# Varying a nanobody against a Comamonas helix-turn-helix protein

The target is a helix-turn-helix protein from an unclassified Comamonas, possibly a single domain of it.

Target sequence: MQEKVAEKAAPTEKKTVGTPDRARIKRLVDAAAGKCHGGFRQLADVMEVHPQLISNWRNGLKTPSPEAQADLAQIAGQNALVAGLMAMIEKTDGNRKKRLQSAYRDWSAKAAANLEKMTSV

Starting nanobody (both chains numbered sequentially): QVQLVESGGGSVQAGGSLRLSCAASGQTNSSIAMGWFRQAPGKEREGVAALIAFIEVTYYADSVKGRFTVSLDNAKNTVYLQMNSLKPEDTALYYCAASDEFSLLLTGPKSYNYWGQGTQVTVSA

Co-folded model of the target and the binder:
């Protein structure tokens, strides 16, 4: 009698609140490619990845890592640090997610208050 | 490109409730952030509540915590602001805002690149 090892389901494929936002990722890839005069091909060259990986990210076949999402945001002229943190929060669950959510909330509130002080008359 | 249309404003007595709606059209996909701002006459526009749905983060100004709740109906591409226990100081023009770019600030209006026209909320004593 043969025993088969059950194949584990990917933890990121739960169909609840927090499912990866494919539309957001596609828009991020498109925004980064839009900063490249050579489009998706140049984007792949700049990121030092195979063009098929860019296509897989754009079409939802693979999810870029938090590091890749930060890199895409930087290329797109957006905030790489925020993009990376949000990607990490989206990817995590449980108490780690809750702690990172709280950290973002607290940091964002303090940053907004400090910016207002710098621009006050 | 996103168009935002607020509705649900009106007049109510102190202690009452209202629910504001913000219908998004155009790119009906997820935005990175959705927010509610308000501006009373002679005052600066201030952040009231914000939501980043894909990371399940909400924010509320201290003045509205426990009274206001922001939520999103993905099927309708509509953001709501449930306002309970309304006070006269909540009287303002309320704006819905959205961002499809990463930003630093949940409450900073410069972090939002799409804006609605506003809906008036008036709370009488």
């Amino acid at each position: 009698m043969q025993e088969k090892v059950a194949e584990k389901a990917a933890p990121t494929e739960k169909k609840t609140v927090g499912t990866p936002d494919r539309a957001r990722i596609k828009r991020l890839v498109d925004a980064a490619a839009g900063k490249c005069h050579g489009g998706f091909r140049q984007l792949a060259d700049v990121m030092e990845v195979h063009p098929q990986l860019i296509s897989n990210w754009r079409n939802g076949l693979k999810t870029p890592s938090p590091e890749a999402q930060a890199d895409l945001a930087q290329i797109a002229g957006q905030n790489a640090l925020v993009a990376g943190l949000m990607a990490m929060i989206e990817k995590t669950d449980g108490n780690r997610k809750k702690r990172l959510q709280s950290a973002y909330r607290d940091w964002s509130a303090k940053a907004a208050a400090n910016l207002e002080k710098m621009t006050s008359v | 490109q996103v168009q935002l249309v607020e509705s649900g404003g009106g007049s109510v007595q102190a202690g009452g409730s209202l629910r504001l709606s913000c219908a998004a059209s155009g790119q009906t996909n997820s935005s990175i952030a959705m927010g509610w701002f308000r501006q009373a006459p002679g005052k600066e526009r201030e952040g009231v509540a914000a939501l980043i749905a894909f990371i399940e983060v909400t924010y509320y100004a201290d003045s509205v915590k426990g009274r206001f709740t922001v939520s999103l109906d993905n099927a309708k591409n509509t953001v709501y602001l449930q306002m309970n226990s309304l006070k006269p100081e909540d009287t303002a023009l309320y704006y819905c805002a959205a961002s499809d770019e990463f930003s630093l600030l949940l409450t900073g209006p410069k972090s939002y690149n799409y804006w609605g026209q506003g809906t008036q909320v008036t709370v009488s004593a």

All structures and binding changes here are computer predictions, and none was measured in the lab.

## The loops around the target's R24 and R27

The first variant changes the nanobody's F to E at position 54 in CDR2 and E to N at position 101 in CDR3. Predicted affinity falls. F54 lies against the target's R24, M86 and E90. E54 forms a salt bridge with R24, but leaves M86 and brings negative charge near the acidic D21 and E90, which may outweigh that gain. The pose also shifts and N101 only grazes the target's Q78, so the blame cannot be divided.

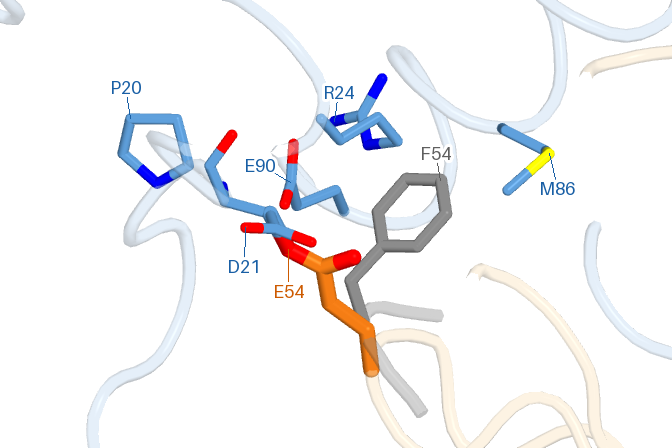
F to E at position 54 near the target's D21, R24, M86 and E90, with the old side chain gray, the new one orange and target residues blue. Here and below, any dashes link polar atoms that lie close in one sampled model; the text follows the consensus of the predictions, so the two can differ.

Replacing Q with V at position 27 in CDR1 and L with M at position 104 in CDR3 is predicted to be harmless, though no help. V27 cannot keep the hydrogen bond to the target's R27. In a shifted pose, M104 trades the target's N79, V82 and W107 for M86. The starting sequence remains the working design.

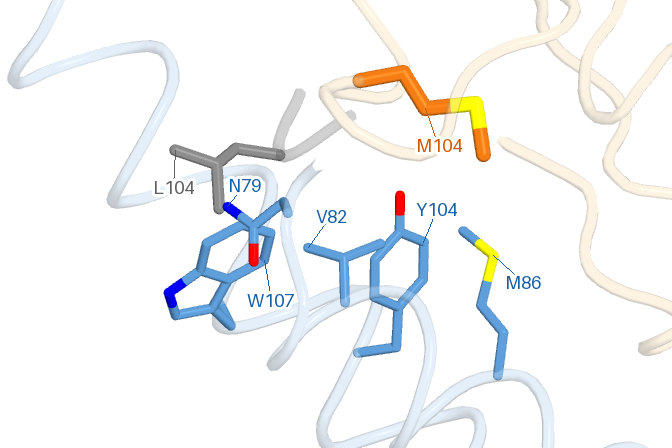
L to M at position 104, with the target's N79, V82, M86, Y104 and W107.

With D to G at position 100 and L to E at position 105, both in CDR3, predicted affinity falls sharply. No reliable pose emerges, so only the old contacts offer clues. Glycine removes a salt bridge to the target's R27, while glutamate puts charge where leucine covered the target's nonpolar A111 and A112. Either could be responsible.

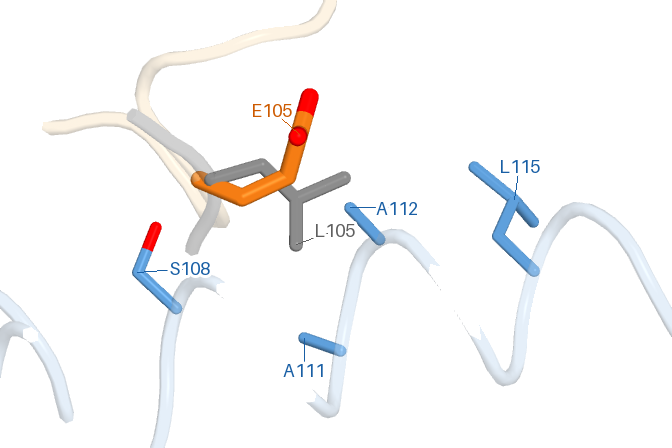
L to E at position 105, with the target's S108, A111, A112 and L115.

Changing S to K at position 30 in CDR1 and E to Y at position 101 leaves predicted affinity about level. S30 hardly reaches the target, whereas K30 makes a backbone hydrogen bond to its R27. Y101 rests on the target's Q78 as glutamate did, suggesting that this contact needs no charge. Neither replacement is kept.

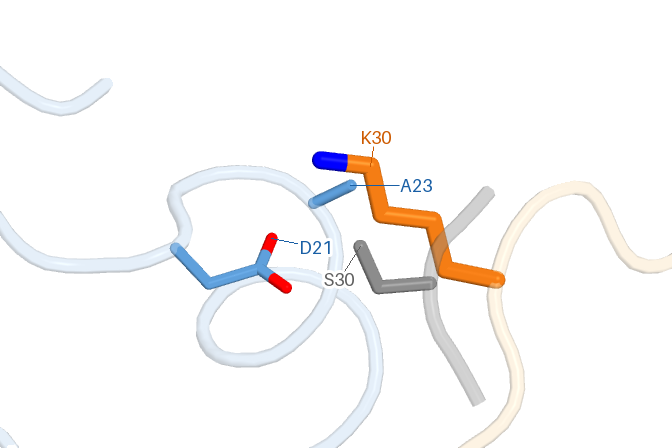
S to K at position 30, beside the target's D21 and A23.

## The M86 surface and the CDR3 loop

I to L at position 55 in CDR2 is predicted to weaken binding. Both isomers touch the target's M86, I89 and E90 and make a backbone hydrogen bond to its Q101. However, the nanobody's I32 and I52 lose contact with M86, so leucine's different branching may disturb the surrounding fit.

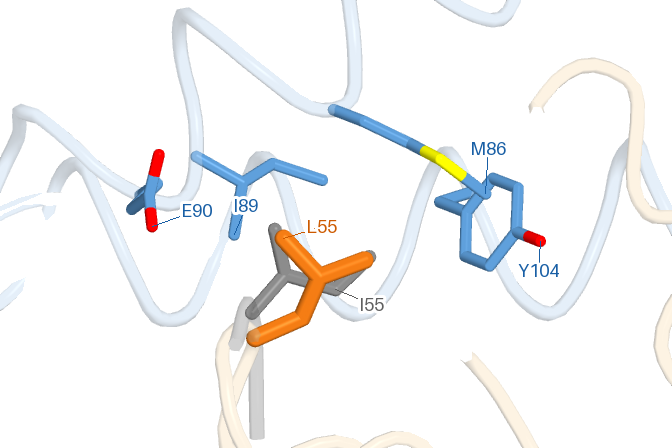
I to L at position 55, with the target's M86, I89, E90 and Y104.

L to G at position 104 and L to T at position 105 are together predicted to strengthen binding. Glycine gives up leucine's packing on the target's N79, V82 and W107, while threonine still covers A111 and A112. Elsewhere, the nanobody's V57 gains the target's Y104 and R105, and its F102 gains R24. A less bulky CDR3 may let the other contacts settle, though neither replacement is tested alone. This variant becomes the working design.

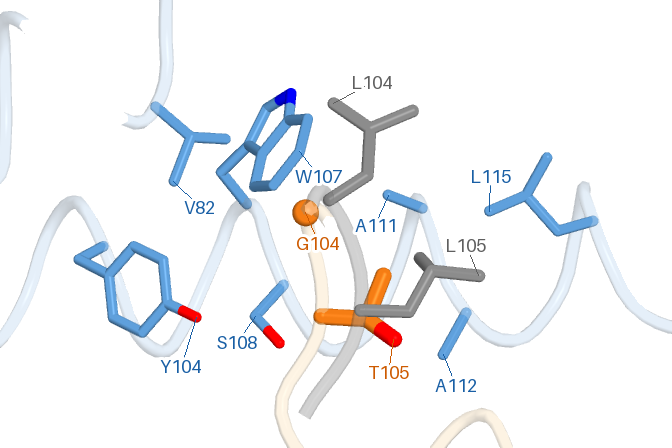
L to G at position 104 and L to T at position 105, with the target's V82, W107, A111 and A112.

Predicted affinity falls with I to M at position 52 in CDR2. Methionine keeps the contact with the target's Y104 and adds M86. The contacts do not explain the loss, and show that touching more need not mean fitting better.

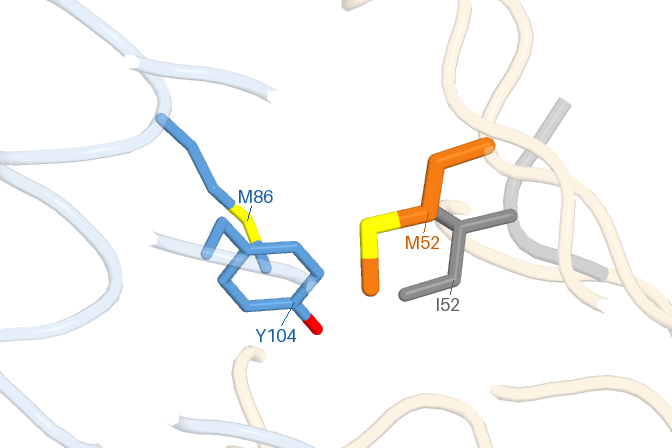
I to M at position 52, beside the target's M86 and Y104.

P to M at position 109 in CDR3 is predicted to be harmful. Proline rests against the target's E116, but methionine finds no lasting partner. Proline's ring also restricts the backbone, so it may help hold the loop's shape.

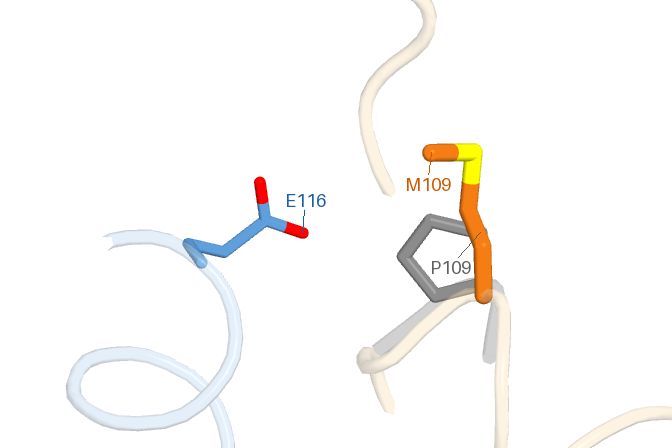
P to M at position 109, near the target's E116.

F to Y at position 54, combined with L to Y at position 106 in CDR3, makes little difference to predicted affinity. Y54 retains the target's R24, M86 and E90, as expected of a similar ring. Y106 exchanges the target's Y104 and a backbone hydrogen bond to S108 for contact with M86. The pose shifts, and the working design stays as it is.

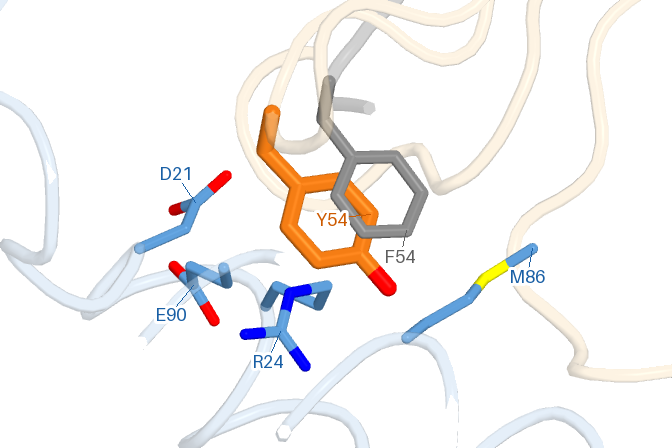
F to Y at position 54, with the target's D21, R24, M86 and E90.

With F to Y at position 102 in CDR3, predicted affinity rises. The ring still sits among the target's L28, V82, A83 and M86, and the backbone still bonds to Q78 and N79. Tyrosine adds a hydrogen bond to the target's R24 and packing against Q78. It probably suits this site by preserving the hydrophobic fit while satisfying a polar neighbor. Y102 joins the working design.

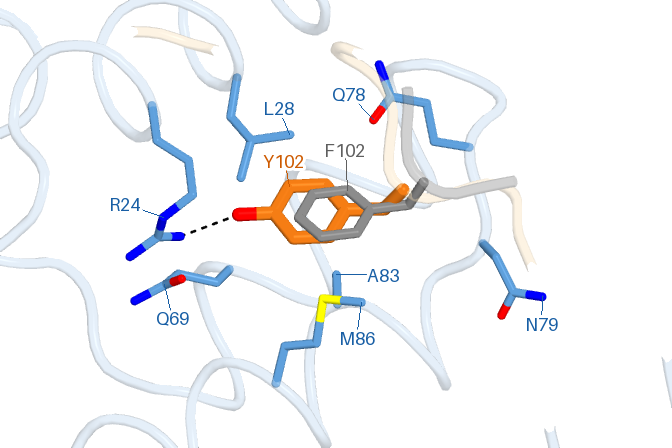
F to Y at position 102, among the target's R24, L28, Q78, N79, A83 and M86.

## CDR2 and the contacts at R27

I to V at position 55 together with E to W at position 56 is predicted to weaken binding. V55 keeps isoleucine's partners, while W56 adds the target's E13 to an existing contact with K14. The pose shifts. A smaller hydrophobic group at 55 or lost charge near K14 could matter, but the contacts leave the cause unclear.

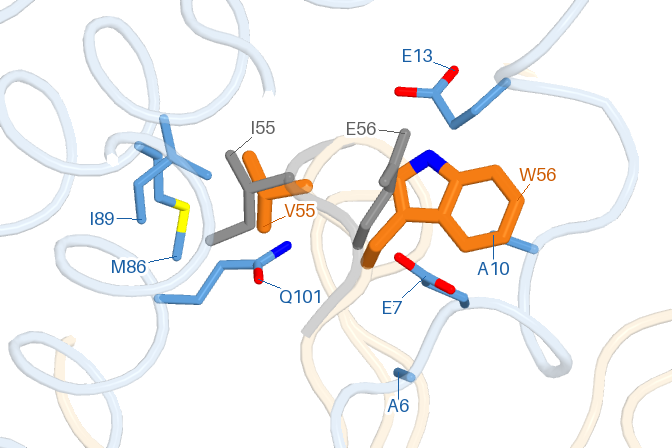
I to V at position 55 and E to W at position 56, with the target's E13, M86, I89 and Q101.

S to A at position 30 and L to F at position 106 are jointly predicted to be neutral, and are not retained. Alanine touches the target's A23 and R27 just as serine does. Like tyrosine earlier, F106 moves to the target's M86 in a shifted pose, and the nanobody's T58 loses its backbone hydrogen bond to the target's R105. A ring here seems to rearrange contacts without net benefit.

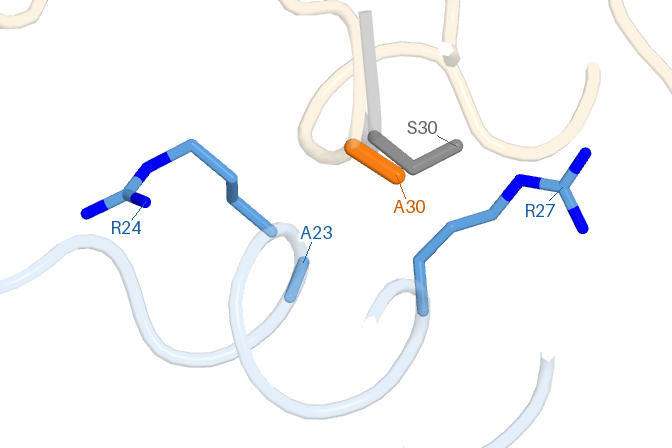
S to A at position 30, with the target's A23, R24 and R27.

D to Y at position 100 leaves predicted affinity essentially unchanged. The salt bridge to the target's R27 disappears, but tyrosine still lies against that arginine, and the nanobody's S30 gains a backbone hydrogen bond to it as the pose shifts. The charge pair therefore looks dispensable when a ring takes its place. The working design keeps D100.

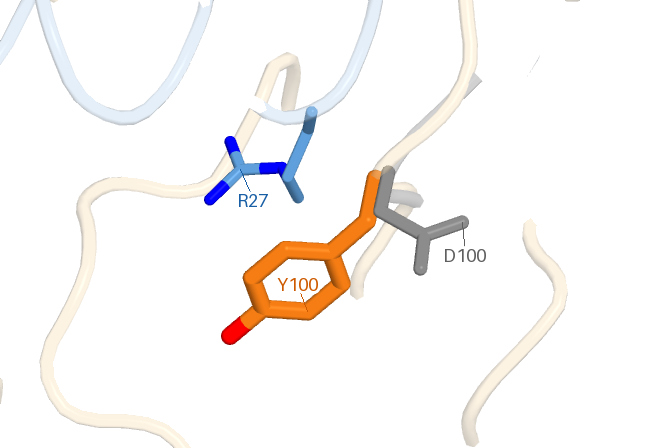
D to Y at position 100, beside the target's R27.

Pairing I to A at position 52 with D to Y at position 100 is predicted to strengthen binding. A52 leaves the target's Y104 and only brushes M86. In the shifted pose, the nanobody's I55 reaches Y104, and Y100 both packs against the target's R27 and makes a backbone hydrogen bond to it. Since Y100 alone was neutral, the gain appears to need A52, by itself or in combination. Alanine may free room for I55, consistent with the poor showing of the longer methionine. Both replacements enter the working design.

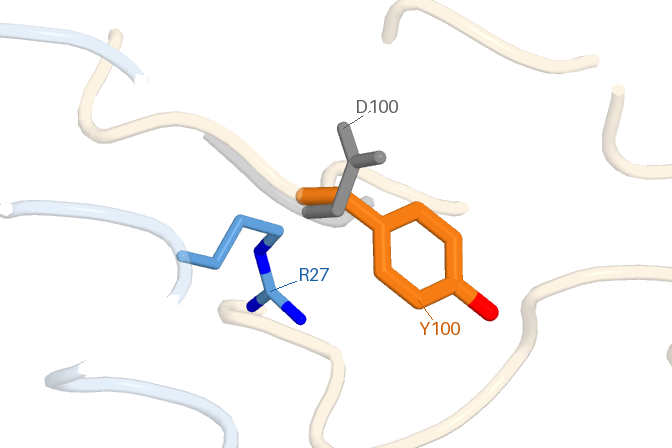
D to Y at position 100, with the target's R27.

## CDR2 against the target's I89, Q101 and Y104

Predicted affinity falls with I to V at position 55 and Y to H at position 59, both in CDR2. The shorter valine loses the target's E90, while H59 keeps the contact with the target's A109. Both variants containing V55 fare worse, which casts suspicion on it, although each includes another replacement.

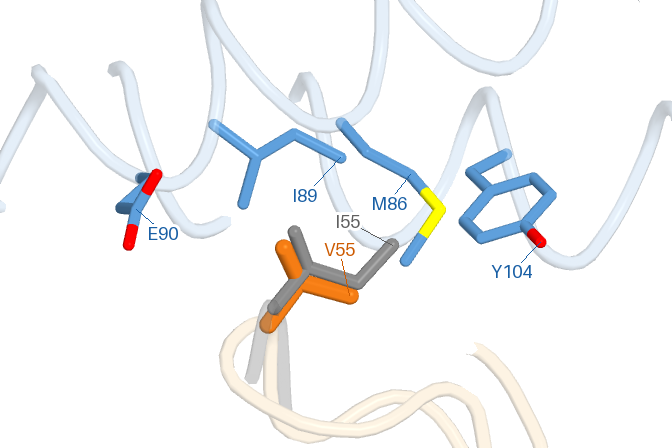
I to V at position 55, with the target's M86, I89, E90 and Y104.

V to Y at position 57 in CDR2 is predicted to be harmful. Valine touches the target's Q101, and tyrosine extends to its Y104 and R105 as well. Meanwhile the nanobody's I55 loses Y104 and its Y59 loses A109, suggesting that the ring displaces useful neighboring contacts.

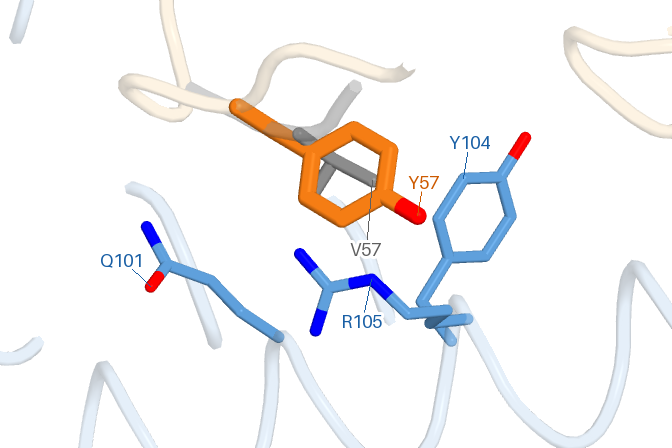
V to Y at position 57, with the target's Q101, Y104 and R105.

I to F at position 55 is predicted to weaken binding greatly. The ring reaches the target's L85 but gives up E90 and the backbone hydrogen bond to Q101. The pose shifts, with the nanobody's F54 leaving R24 and its V57 leaving Q101. Phenylalanine seems too bulky, pushing CDR2 out of register.

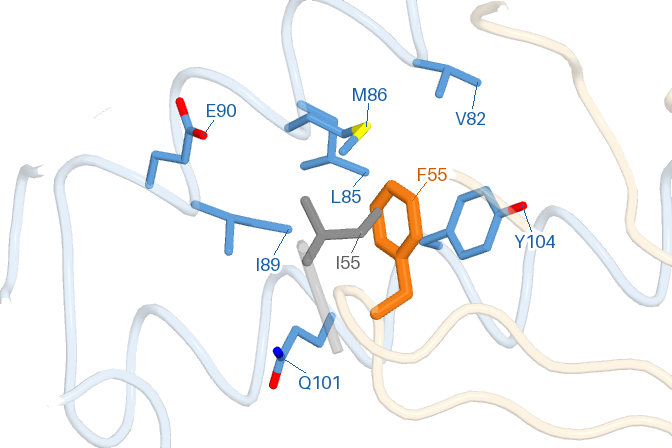
I to F at position 55, among the target's L85, M86, I89, E90, Q101 and Y104.

## What this target wants

The best design overall carries A52, Y100, Y102, G104 and T105. It is predicted to bind far better than the starting nanobody, with a confidently modelled interface.

Final sequence: QVQLVESGGGSVQAGGSLRLSCAASGQTNSSIAMGWFRQAPGKEREGVAALAAFIEVTYYADSVKGRFTVSLDNAKNTVYLQMNSLKPEDTALYYCAASYEYSGTLTGPKSYNYWGQGTQVTVSA

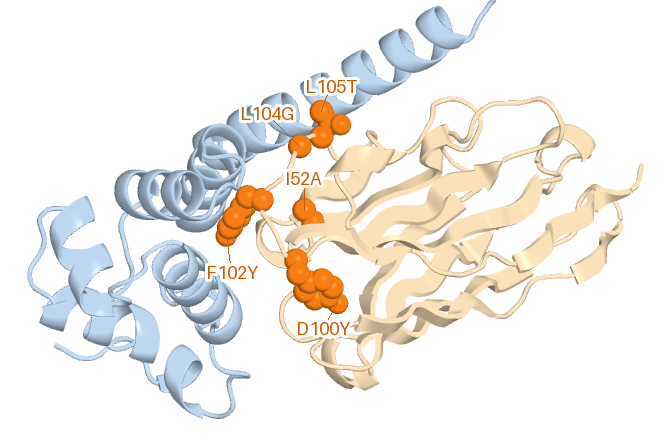
The final complex, with the target pale blue, the nanobody pale orange and side chains that differ from the start as orange spheres.

The predictions favor hydrophobic cover around the target's M86, supplied by the nanobody's I32, F54, I55 and Y102. Position 55 prefers isoleucine to every alternative tried, and position 54 appears to suit an aromatic ring. Position 102 favors tyrosine, which fills a nonpolar site and hydrogen bonds to the target's R24. Backbone hydrogen bonds secure CDR2 to the target's Q101 and R105, and CDR3 to its Q78, N79, Y104 and S108.

Around this core, the predictions favor small residues: alanine at nanobody position 52, tested alongside Y100 against the target's R27, and the pair G104 and T105. They argue against longer or bulkier side chains at nanobody positions 52, 55 and 57, and against losing its P109. Less certainly, because those variants carry paired replacements, they discourage acidic residues at nanobody positions 54 and 105 and glycine at 100.